The target was methane oxygenase PmoA, from Bacteria.

Target sequence: MIRVAKSLCLLAFLATTAVSQAAVQVKKVGDVVRVSFDDQLFTEYHYKNVSRPFLYPVIGPTGEGLTRNYPMKDVPGEARDHVHHRSLYFAHGDVNGVDFWAETVHRGKVPGLTVHDAFLELKSGEVGVIKTRNRLMTGDRKKQVGTEIFTIEFSRKDDRRYIDFTAEIAATHGPIVMGDTKEGTMAIRLASTMRVRAVDKSPGKGQIITSAGVTGKEAWGTRAAWVDYYGPVKGQTVGVAIFDHPTNLRHPTWWHVRDYGLFAANPFGKRYFERLEDKTAGNYTIPAGKSLTLRYRFYLHKGKTVQAQVAEEYRHWTR

Starting minibinder sequence: MKIYRFTDDDMLKEFEKFIPGLLKLYREMREQGYSDEEILETMKQSLDLFLEDLLDEIQIFNRP

Co-folded model of the target and the binder:
Amino acid sequence: MIRVAKSLCLLAFLATTAVSQAAVQVKKVGDVVRVSFDDQLFTEYHYKNVSRPFLYPVIGPTGEGLTRNYPMKDVPGEARDHVHHRSLYFAHGDVNGVDFWAETVHRGKVPGLTVHDAFLELKSGEVGVIKTRNRLMTGDRKKQVGTEIFTIEFSRKDDRRYIDFTAEIAATHGPIVMGDTKEGTMAIRLASTMRVRAVDKSPGKGQIITSAGVTGKEAWGTRAAWVDYYGPVKGQTVGVAIFDHPTNLRHPTWWHVRDYGLFAANPFGKRYFERLEDKTAGNYTIPAGKSLTLRYRFYLHKGKTVQAQVAEEYRHWTR
Amino acid sequence: MKIYRFTDDDMLKEFEKFIPGLLKLYREMREQGYSDEEILETMKQSLDLFLEDLLDEIQIFNRP
Repeated sequence: MIRVAKSLCLLAFLATTAVSQAAVQVKKVGDVVRVSFDDQLFTEYHYKNVSRPFLYPVIGPTGEGLTRNYPMKDVPGEARDHVHHRSLYFAHGDVNGVDFWAETVHRGKVPGLTVHDAFLELKSGEVGVIKTRNRLMTGDRKKQVGTEIFTIEFSRKDDRRYIDFTAEIAATHGPIVMGDTKEGTMAIRLASTMRVRAVDKSPGKGQIITSAGVTGKEAWGTRAAWVDYYGPVKGQTVGVAIFDHPTNLRHPTWWHVRDYGLFAANPFGKRYFERLEDKTAGNYTIPAGKSLTLRYRFYLHKGKTVQAQVAEEYRHWTR
Repeated sequence: MKIYRFTDDDMLKEFEKFIPGLLKLYREMREQGYSDEEILETMKQSLDLFLEDLLDEIQIFNRP
């Protein structure tokens, strides 16, 4: 009798521990949503007391963060420019004339606020999911411009890590014009050691390469299906590739990718990327009651572009 | 197809847009009860970003 009861408790315990050992764990913890791979931190989704939501840290396959810690954390020797480059985030600098990219007055405009509304899904499993709805608000919080829905999916295969970021911008409060600016859109600010740019007279150790074979600082403003940005973190070569989905508006997109570590896909900045006089060349209108959906993958890898099979990973993702 | 160059007139127009916005930021933060230190630090950050962005536009539009 006692031995049978012990065996039943053991089986129930094993069943519950098997469920609790989901490969990707997604859990609300205090003021963040924490994402873990096998009980080890991968990233946290920040949505409270922020100008816009962002993922920080973003931990790569060596166990080290791949994004700049400033301003969330003070790390000696890190670059301190552009306080609004907060790790990994989705934001655009002109949405009906409101700037959601800056955090301070820019070009005579008070910036907007991307305000958390509700979590629509928080799911653990083979693929972790954060589905969330945000309000795009004017900076005075008096007017809503529209609605964002993010579906952020987290997975890995061996030492390869993936963030699948789907952003839906919905014209819930009248039509939305996504304005032409270089300041956008699906963005990451990389760890300062990964930069292409020289630091304190030391040569930069990072590299940028596009799917079209363009390298270094010349990649800025070019069109490509993907871009890989790699460099050392604590002496190990790692990289982040961003994939532009073939169904996205104006695929293959332009890249706001900088030698100082900002790295963004931007389908709206045509005027800046092509150096055009027409200030509206890259504008896009979402009709009232409609939406725009943009799909991206962040591929976090060891090694350089060919070693990490970035081109093959893109082909697998786009099947 | 036109290739745009960032001119001295474009520069002056950007300052003409920026300065009133900066003053508006001051007034709105004062009205909302921010301290002198908070206001001036925010205005400094806004000015630094504006100047860096202007330099960046010169480098984008006026490079060979």

All structures and all effects of sequence changes were inferred from computational predictions, not measured.

The first mutant, K2H+F61I, replaced binder K2, a loop residue salt-bridged to target E277, and binder F61, which lay in helix 2 against target Y272 and R275. It scored below the starting design, which remained the current lead. The complex could not be modelled reliably, and the loss of the charge pair, the aromatic ring or both may have been responsible.

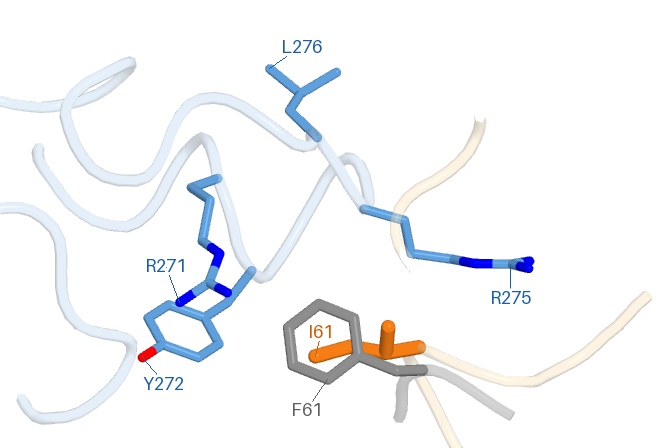
F61I beside target R271, Y272, R275 and L276, with the old side chain in gray, the new one in orange and target residues in blue. Only one of the repeated predictions is pictured each time, with dashes for its possible hydrogen bonds; some don't hold up in repeat predictions, and the text doesn't count them.

I3K+K17A altered binder I3, a loop residue resting on target R275, and binder K17, in helix 1 near target K279. The modelled interface improved, and this mutant became the current lead. K3 hydrogen-bonded to the backbone of target E274, while A17 made no persistent contact. Either the new bond or relief of repulsion between the two lysines could explain the gain.

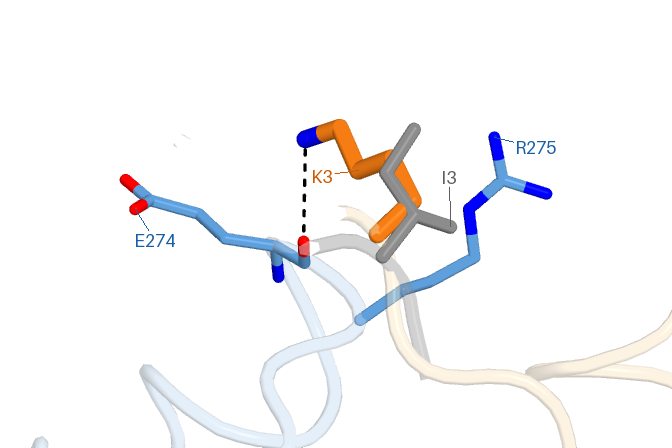
I3K with target E274 and R275.

S46A removed a hydroxyl from helix 2, where the serine only grazed target V105 in the current lead. Predicted binding was weaker, so the serine stayed. A46 lightly touched target T104 and V105, and binder I60 gained a backbone hydrogen bond to target R275. These contacts did not account for the decline.

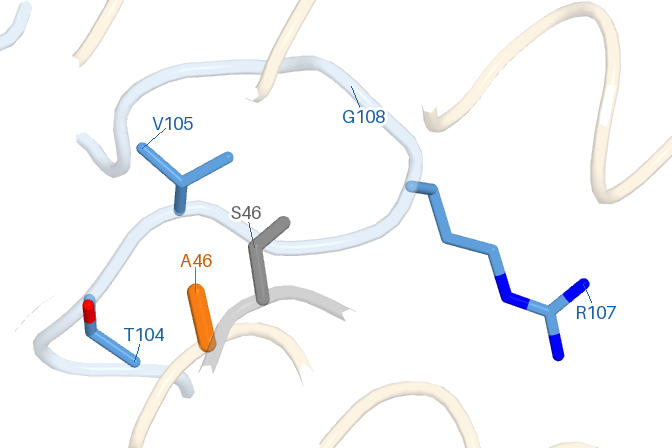
S46A with target T104, V105, R107 and G108.

In E57F, a phenyl ring replaced a helix 2 glutamate that formed a salt bridge with target R107 and packed against target Y272. The substitution was predicted to be damaging and was dropped. No dependable binding mode emerged, possibly because the ring could not supply a negative charge to pair with the arginine.

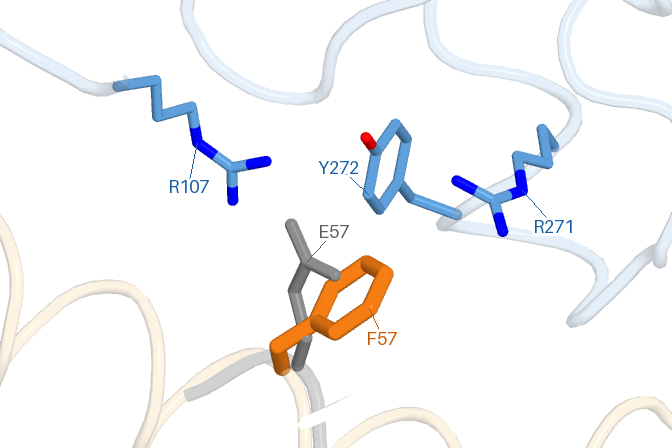
E57F near target R107, R271 and Y272.

L49E placed an acid in helix 2 where leucine had leaned on target H106. This mutant scored about level with the current lead and was not adopted. E49 hydrogen-bonded to target T104, so a polar contact may have roughly compensated for the lost packing.

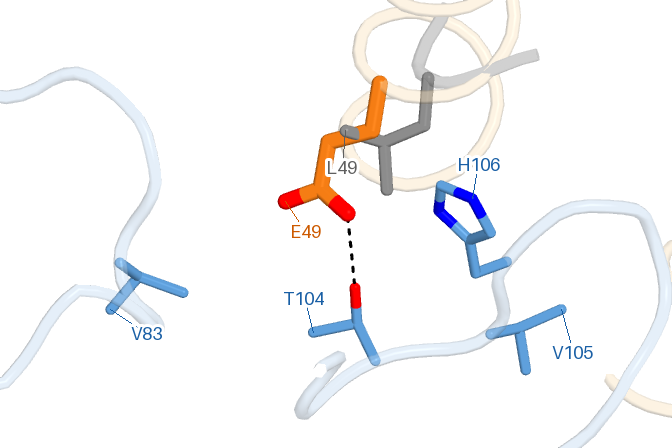
L49E among target V83, T104, V105 and H106.

D56N exchanged a helix 2 aspartate, salt-bridged to both K182 and R258 of the target, for the corresponding amide. The modelled interface deteriorated sharply, and D56 was retained. The mutant could not be placed on the target with confidence. Asparagine is nearly the same size as aspartate but neutral, which pointed to charge as the important property here.

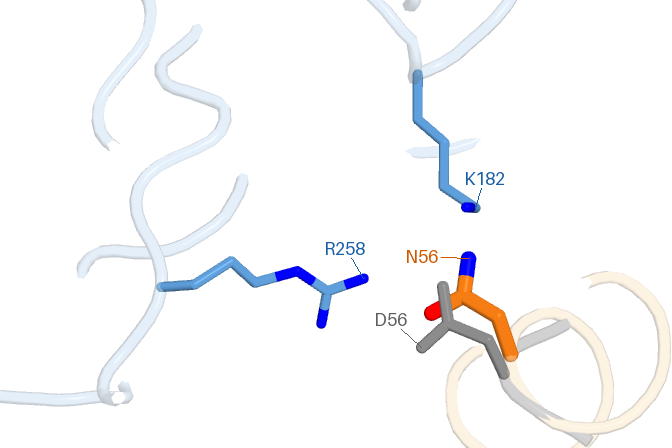
D56N laid onto the earlier design's pose, with target K182 and R258.

The next mutant, F18H, changed a helix 1 phenylalanine that lay against target R107. Predicted binding was much stronger, and the substitution joined I3K+K17A in the current lead. H18 packed along target V105, H106 and R107 and hydrogen-bonded to the backbone of target R107 and G108. Histidine offers a flat ring with nitrogens that can donate or accept hydrogen bonds, which probably suited the free backbone groups of this loop. Elsewhere, binder D53 and E57 gained hydrogen bonds to target H106 and Y272, respectively, while binder Y4 lost its backbone bond to target R275.

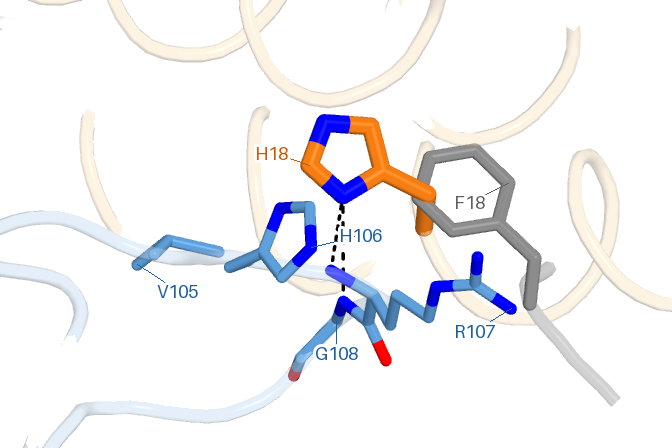
F18H alongside target V105, H106, R107 and G108.

S46A was then made in the new lead, where the serine hydrogen-bonded to the backbone of target V105. The mutant scored far below that lead and was discarded. A46 only brushed target T104 and V105, and the binder shifted on the target. The hydroxyl may have helped hold this particular design in place, although its bond could not explain the earlier decline with S46A.

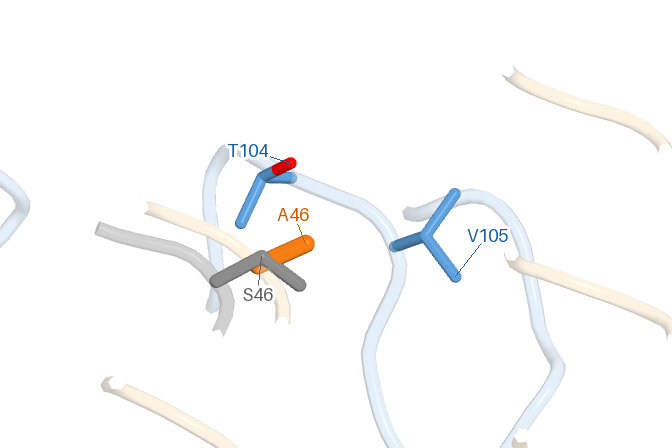
S46A next to target T104 and V105.

Q45I+F61D combined substitutions in helix 2, where Q45 made glancing contact with target Y70 and V83, and F61 nestled against target R271, Y272 and R275. The pair was predicted to be damaging and was not kept. The binder adopted a different pose, with I45 against target V199 and D61 lacking a stable partner. Loss of the ring's packing was a plausible cause, but its effect could not be separated from that of Q45I.

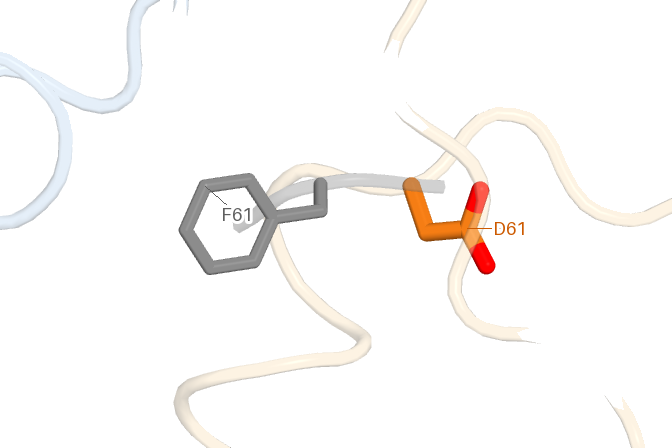
F61D, with the old binder laid onto the new pose and no target residue close enough to be drawn.

D53S removed a helix 2 carboxylate that formed a salt bridge with target K182 but also lay near the acidic target E183; the aspartate also packed against and hydrogen-bonded to target H106. The substitution was predicted to be tolerated, with no clear gain, and the current lead stood. S53 only skimmed target H106 and R107, while binder E57 gained packing against target Y272. Relief of the repulsion may have offset the lost attractions.

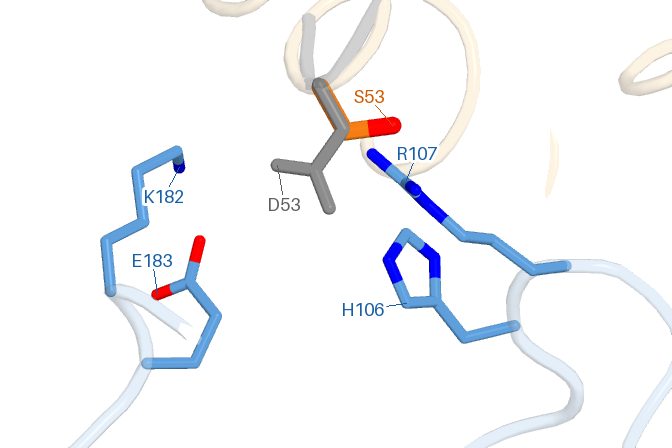
D53S with target H106, R107, K182 and E183.

F61K put lysine in place of the ring that contacted target R271, Y272 and R275. Predicted binding was far weaker, and phenylalanine was kept. The prediction gave no trustworthy arrangement of the two proteins. A flexible cation probably replaced the ring's broad packing surface poorly and may also have been repelled by the arginines, a reading consistent with the declines of both earlier mutants that lost F61.

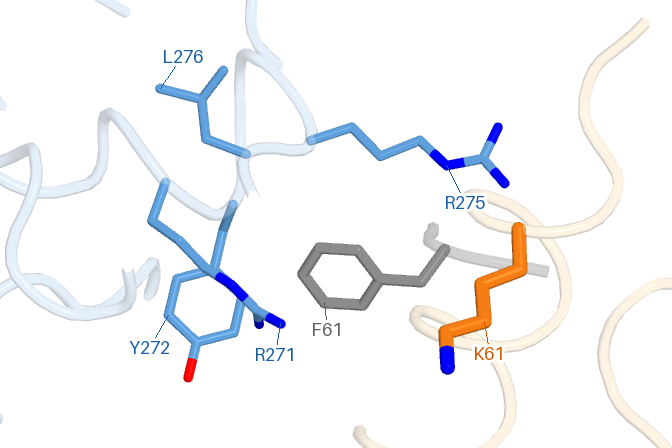
F61K beside target R271, Y272, R275 and L276.

F50I+R63M changed binder F50, in helix 2 at the fringe of target H106 and R107, and binder R63, a loop residue that touched target R275 despite their like charges. The modelled interface deteriorated greatly, and neither substitution was carried forward. Without a reliable pose, the cause remained unclear. Any benefit of removing the repulsion was apparently outweighed, perhaps by lost packing at the interface or within the binder.

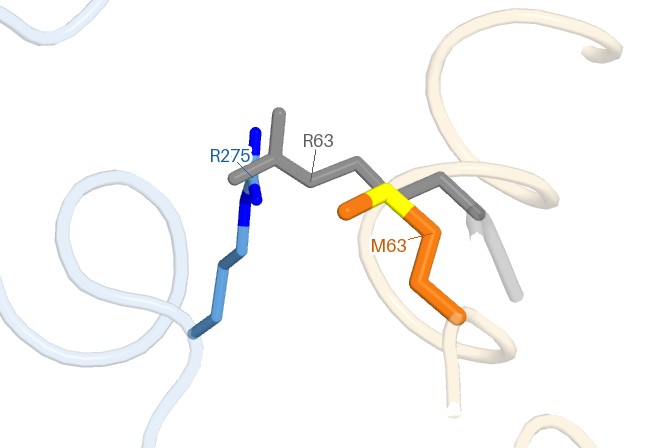
R63M with target R275.

D56E lengthened the acid that packed against target K182 and bridged it and target R258. This mutant scored below the current lead and was set aside. E56 kept the salt bridge to K182 but lost the packing and the bridge to R258, and it remained near target E183. Together with D56N, this suggested that the site needed both a negative charge and the shorter reach of aspartate.

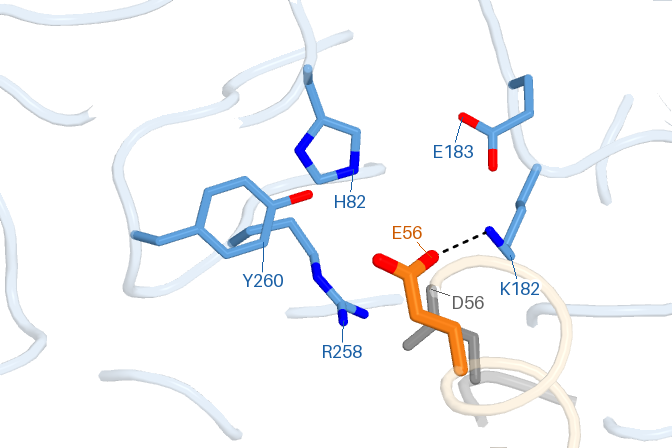
D56E among target H82, K182, E183, R258 and Y260.

In L49Y, tyrosine replaced the leucine that now rested against target H84 and H106. The substitution was predicted to be advantageous and entered the current lead. Y49 retained both contacts, extended its packing to target H82 and A102, and hydrogen-bonded to target E183. Binder E57 also gained packing against target R107 and Y272. The larger ring probably filled this histidine-lined site more fully, combining packing with a hydrogen bond where leucine and glutamate had each offered only one or the other.

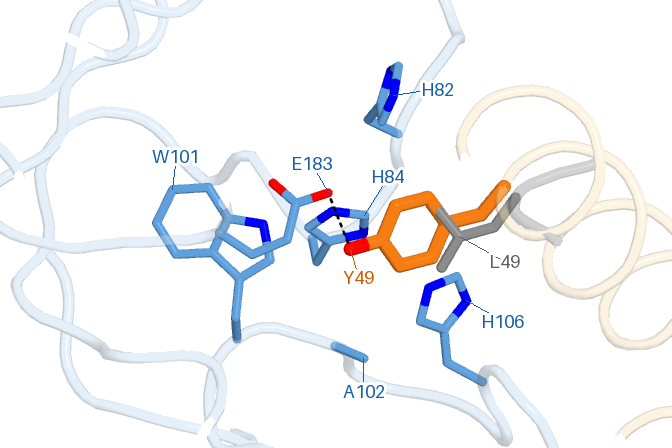
L49Y with target H82, H84, W101, A102, H106 and E183.

S46A+D53S removed the serine bonded to the backbone of target V105, along with the aspartate that contacted target H106, formed salt bridges with target R107 and K182, and sat near target E183. Predicted binding was essentially unchanged, and the current lead was kept. S53 hydrogen-bonded to target H106, A46 made only faint contact with target T104 and V105, and binder H18 lost its bond to target G108. The earlier cost of S46A was not evident, possibly because Y49 or S53 compensated.

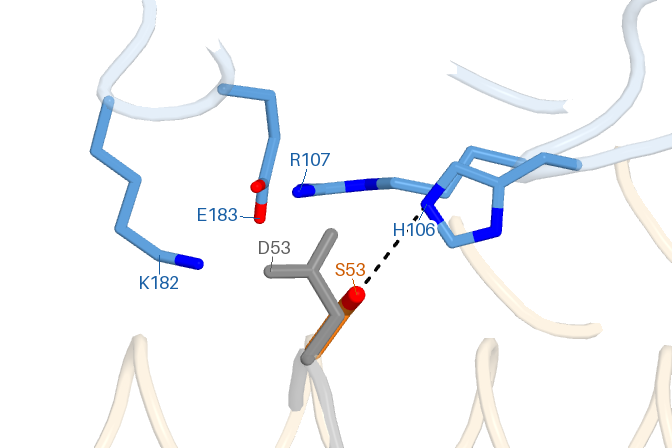
D53S near target H106, R107, K182 and E183.

S46A+P64D again replaced the serine bonded to target V105, this time together with the binder's terminal proline, which had no lasting target contact. The mutant scored on a par with the current lead and did not displace it. A46 again grazed target T104 and V105, and D64 found no steady partner. Both mutants that tolerated S46A contained Y49, so the tyrosine may have made the serine less important, although S46A was never tested alone in that background.

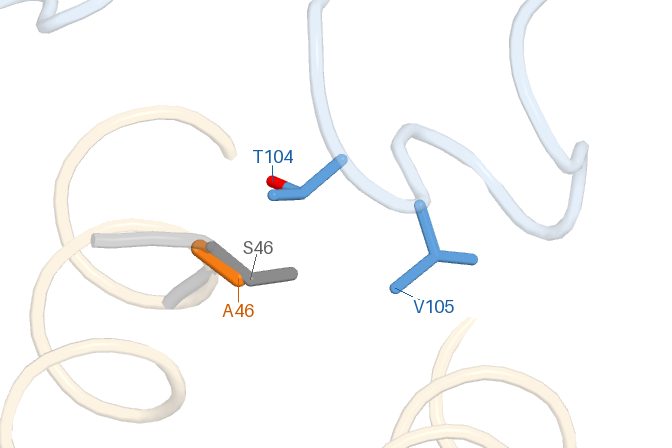
S46A beside target T104 and V105.

E57D shortened the glutamate that packed against target R107 and Y272, forming a salt bridge with the former and a hydrogen bond with the latter. The modelled interface neither improved nor deteriorated appreciably, and E57 stayed. D57 preserved only the salt bridge. Considered alongside E57F, this implied that the charge mattered more than side-chain length or contact with the tyrosine.

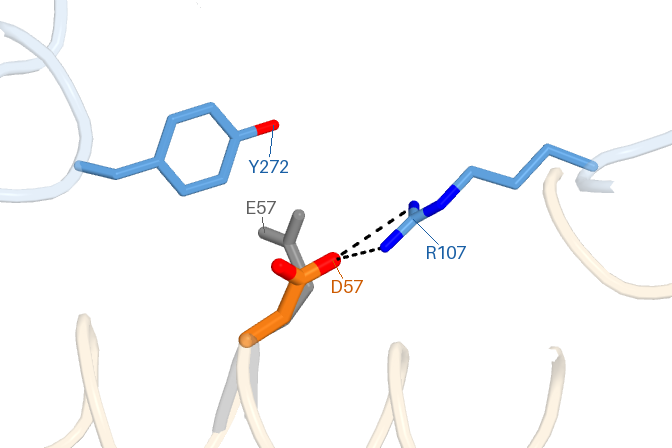
E57D with target R107 and Y272.

The best design overall carried I3K+K17A+F18H+L49Y. It scored far above the starting design, and its interface was predicted with confidence.

Final sequence: MKKYRFTDDDMLKEFEAHIPGLLKLYREMREQGYSDEEILETMKQSLDYFLEDLLDEIQIFNRP

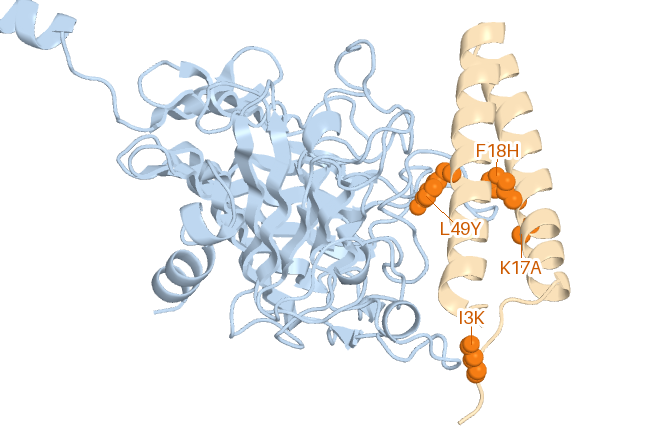
The whole final complex, with the target in pale blue, the binder in pale orange and side chains that differ from the start as orange spheres.

Against this target, the predictions favored polar rings facing the target's loops and acids facing its basic residues. The clearest gains came from histidine at binder position 18, which packed along and hydrogen-bonded to the target loop from V105 to G108, and tyrosine at position 49, which lay among target H82, H84 and H106 and reached E183. Binder position 56 favored aspartate specifically, bridging target K182 and R258, whereas position 57 accepted either acid opposite target R107. Phenylalanine was preferred at position 61, against target R271, Y272 and R275. Binder K3 and A17 were favored as a pair, with their separate contributions unknown.

The predictions disfavored neutralizing or lengthening binder D56, replacing the acid at position 57 with phenylalanine, exchanging the ring at position 61 for lysine, and combining F50I with R63M. Serine was the safer choice at position 46, since alanine was tolerated only in double mutants of the Y49 design. Binder D53, despite its extensive contacts, could give way to serine with little change in predicted binding.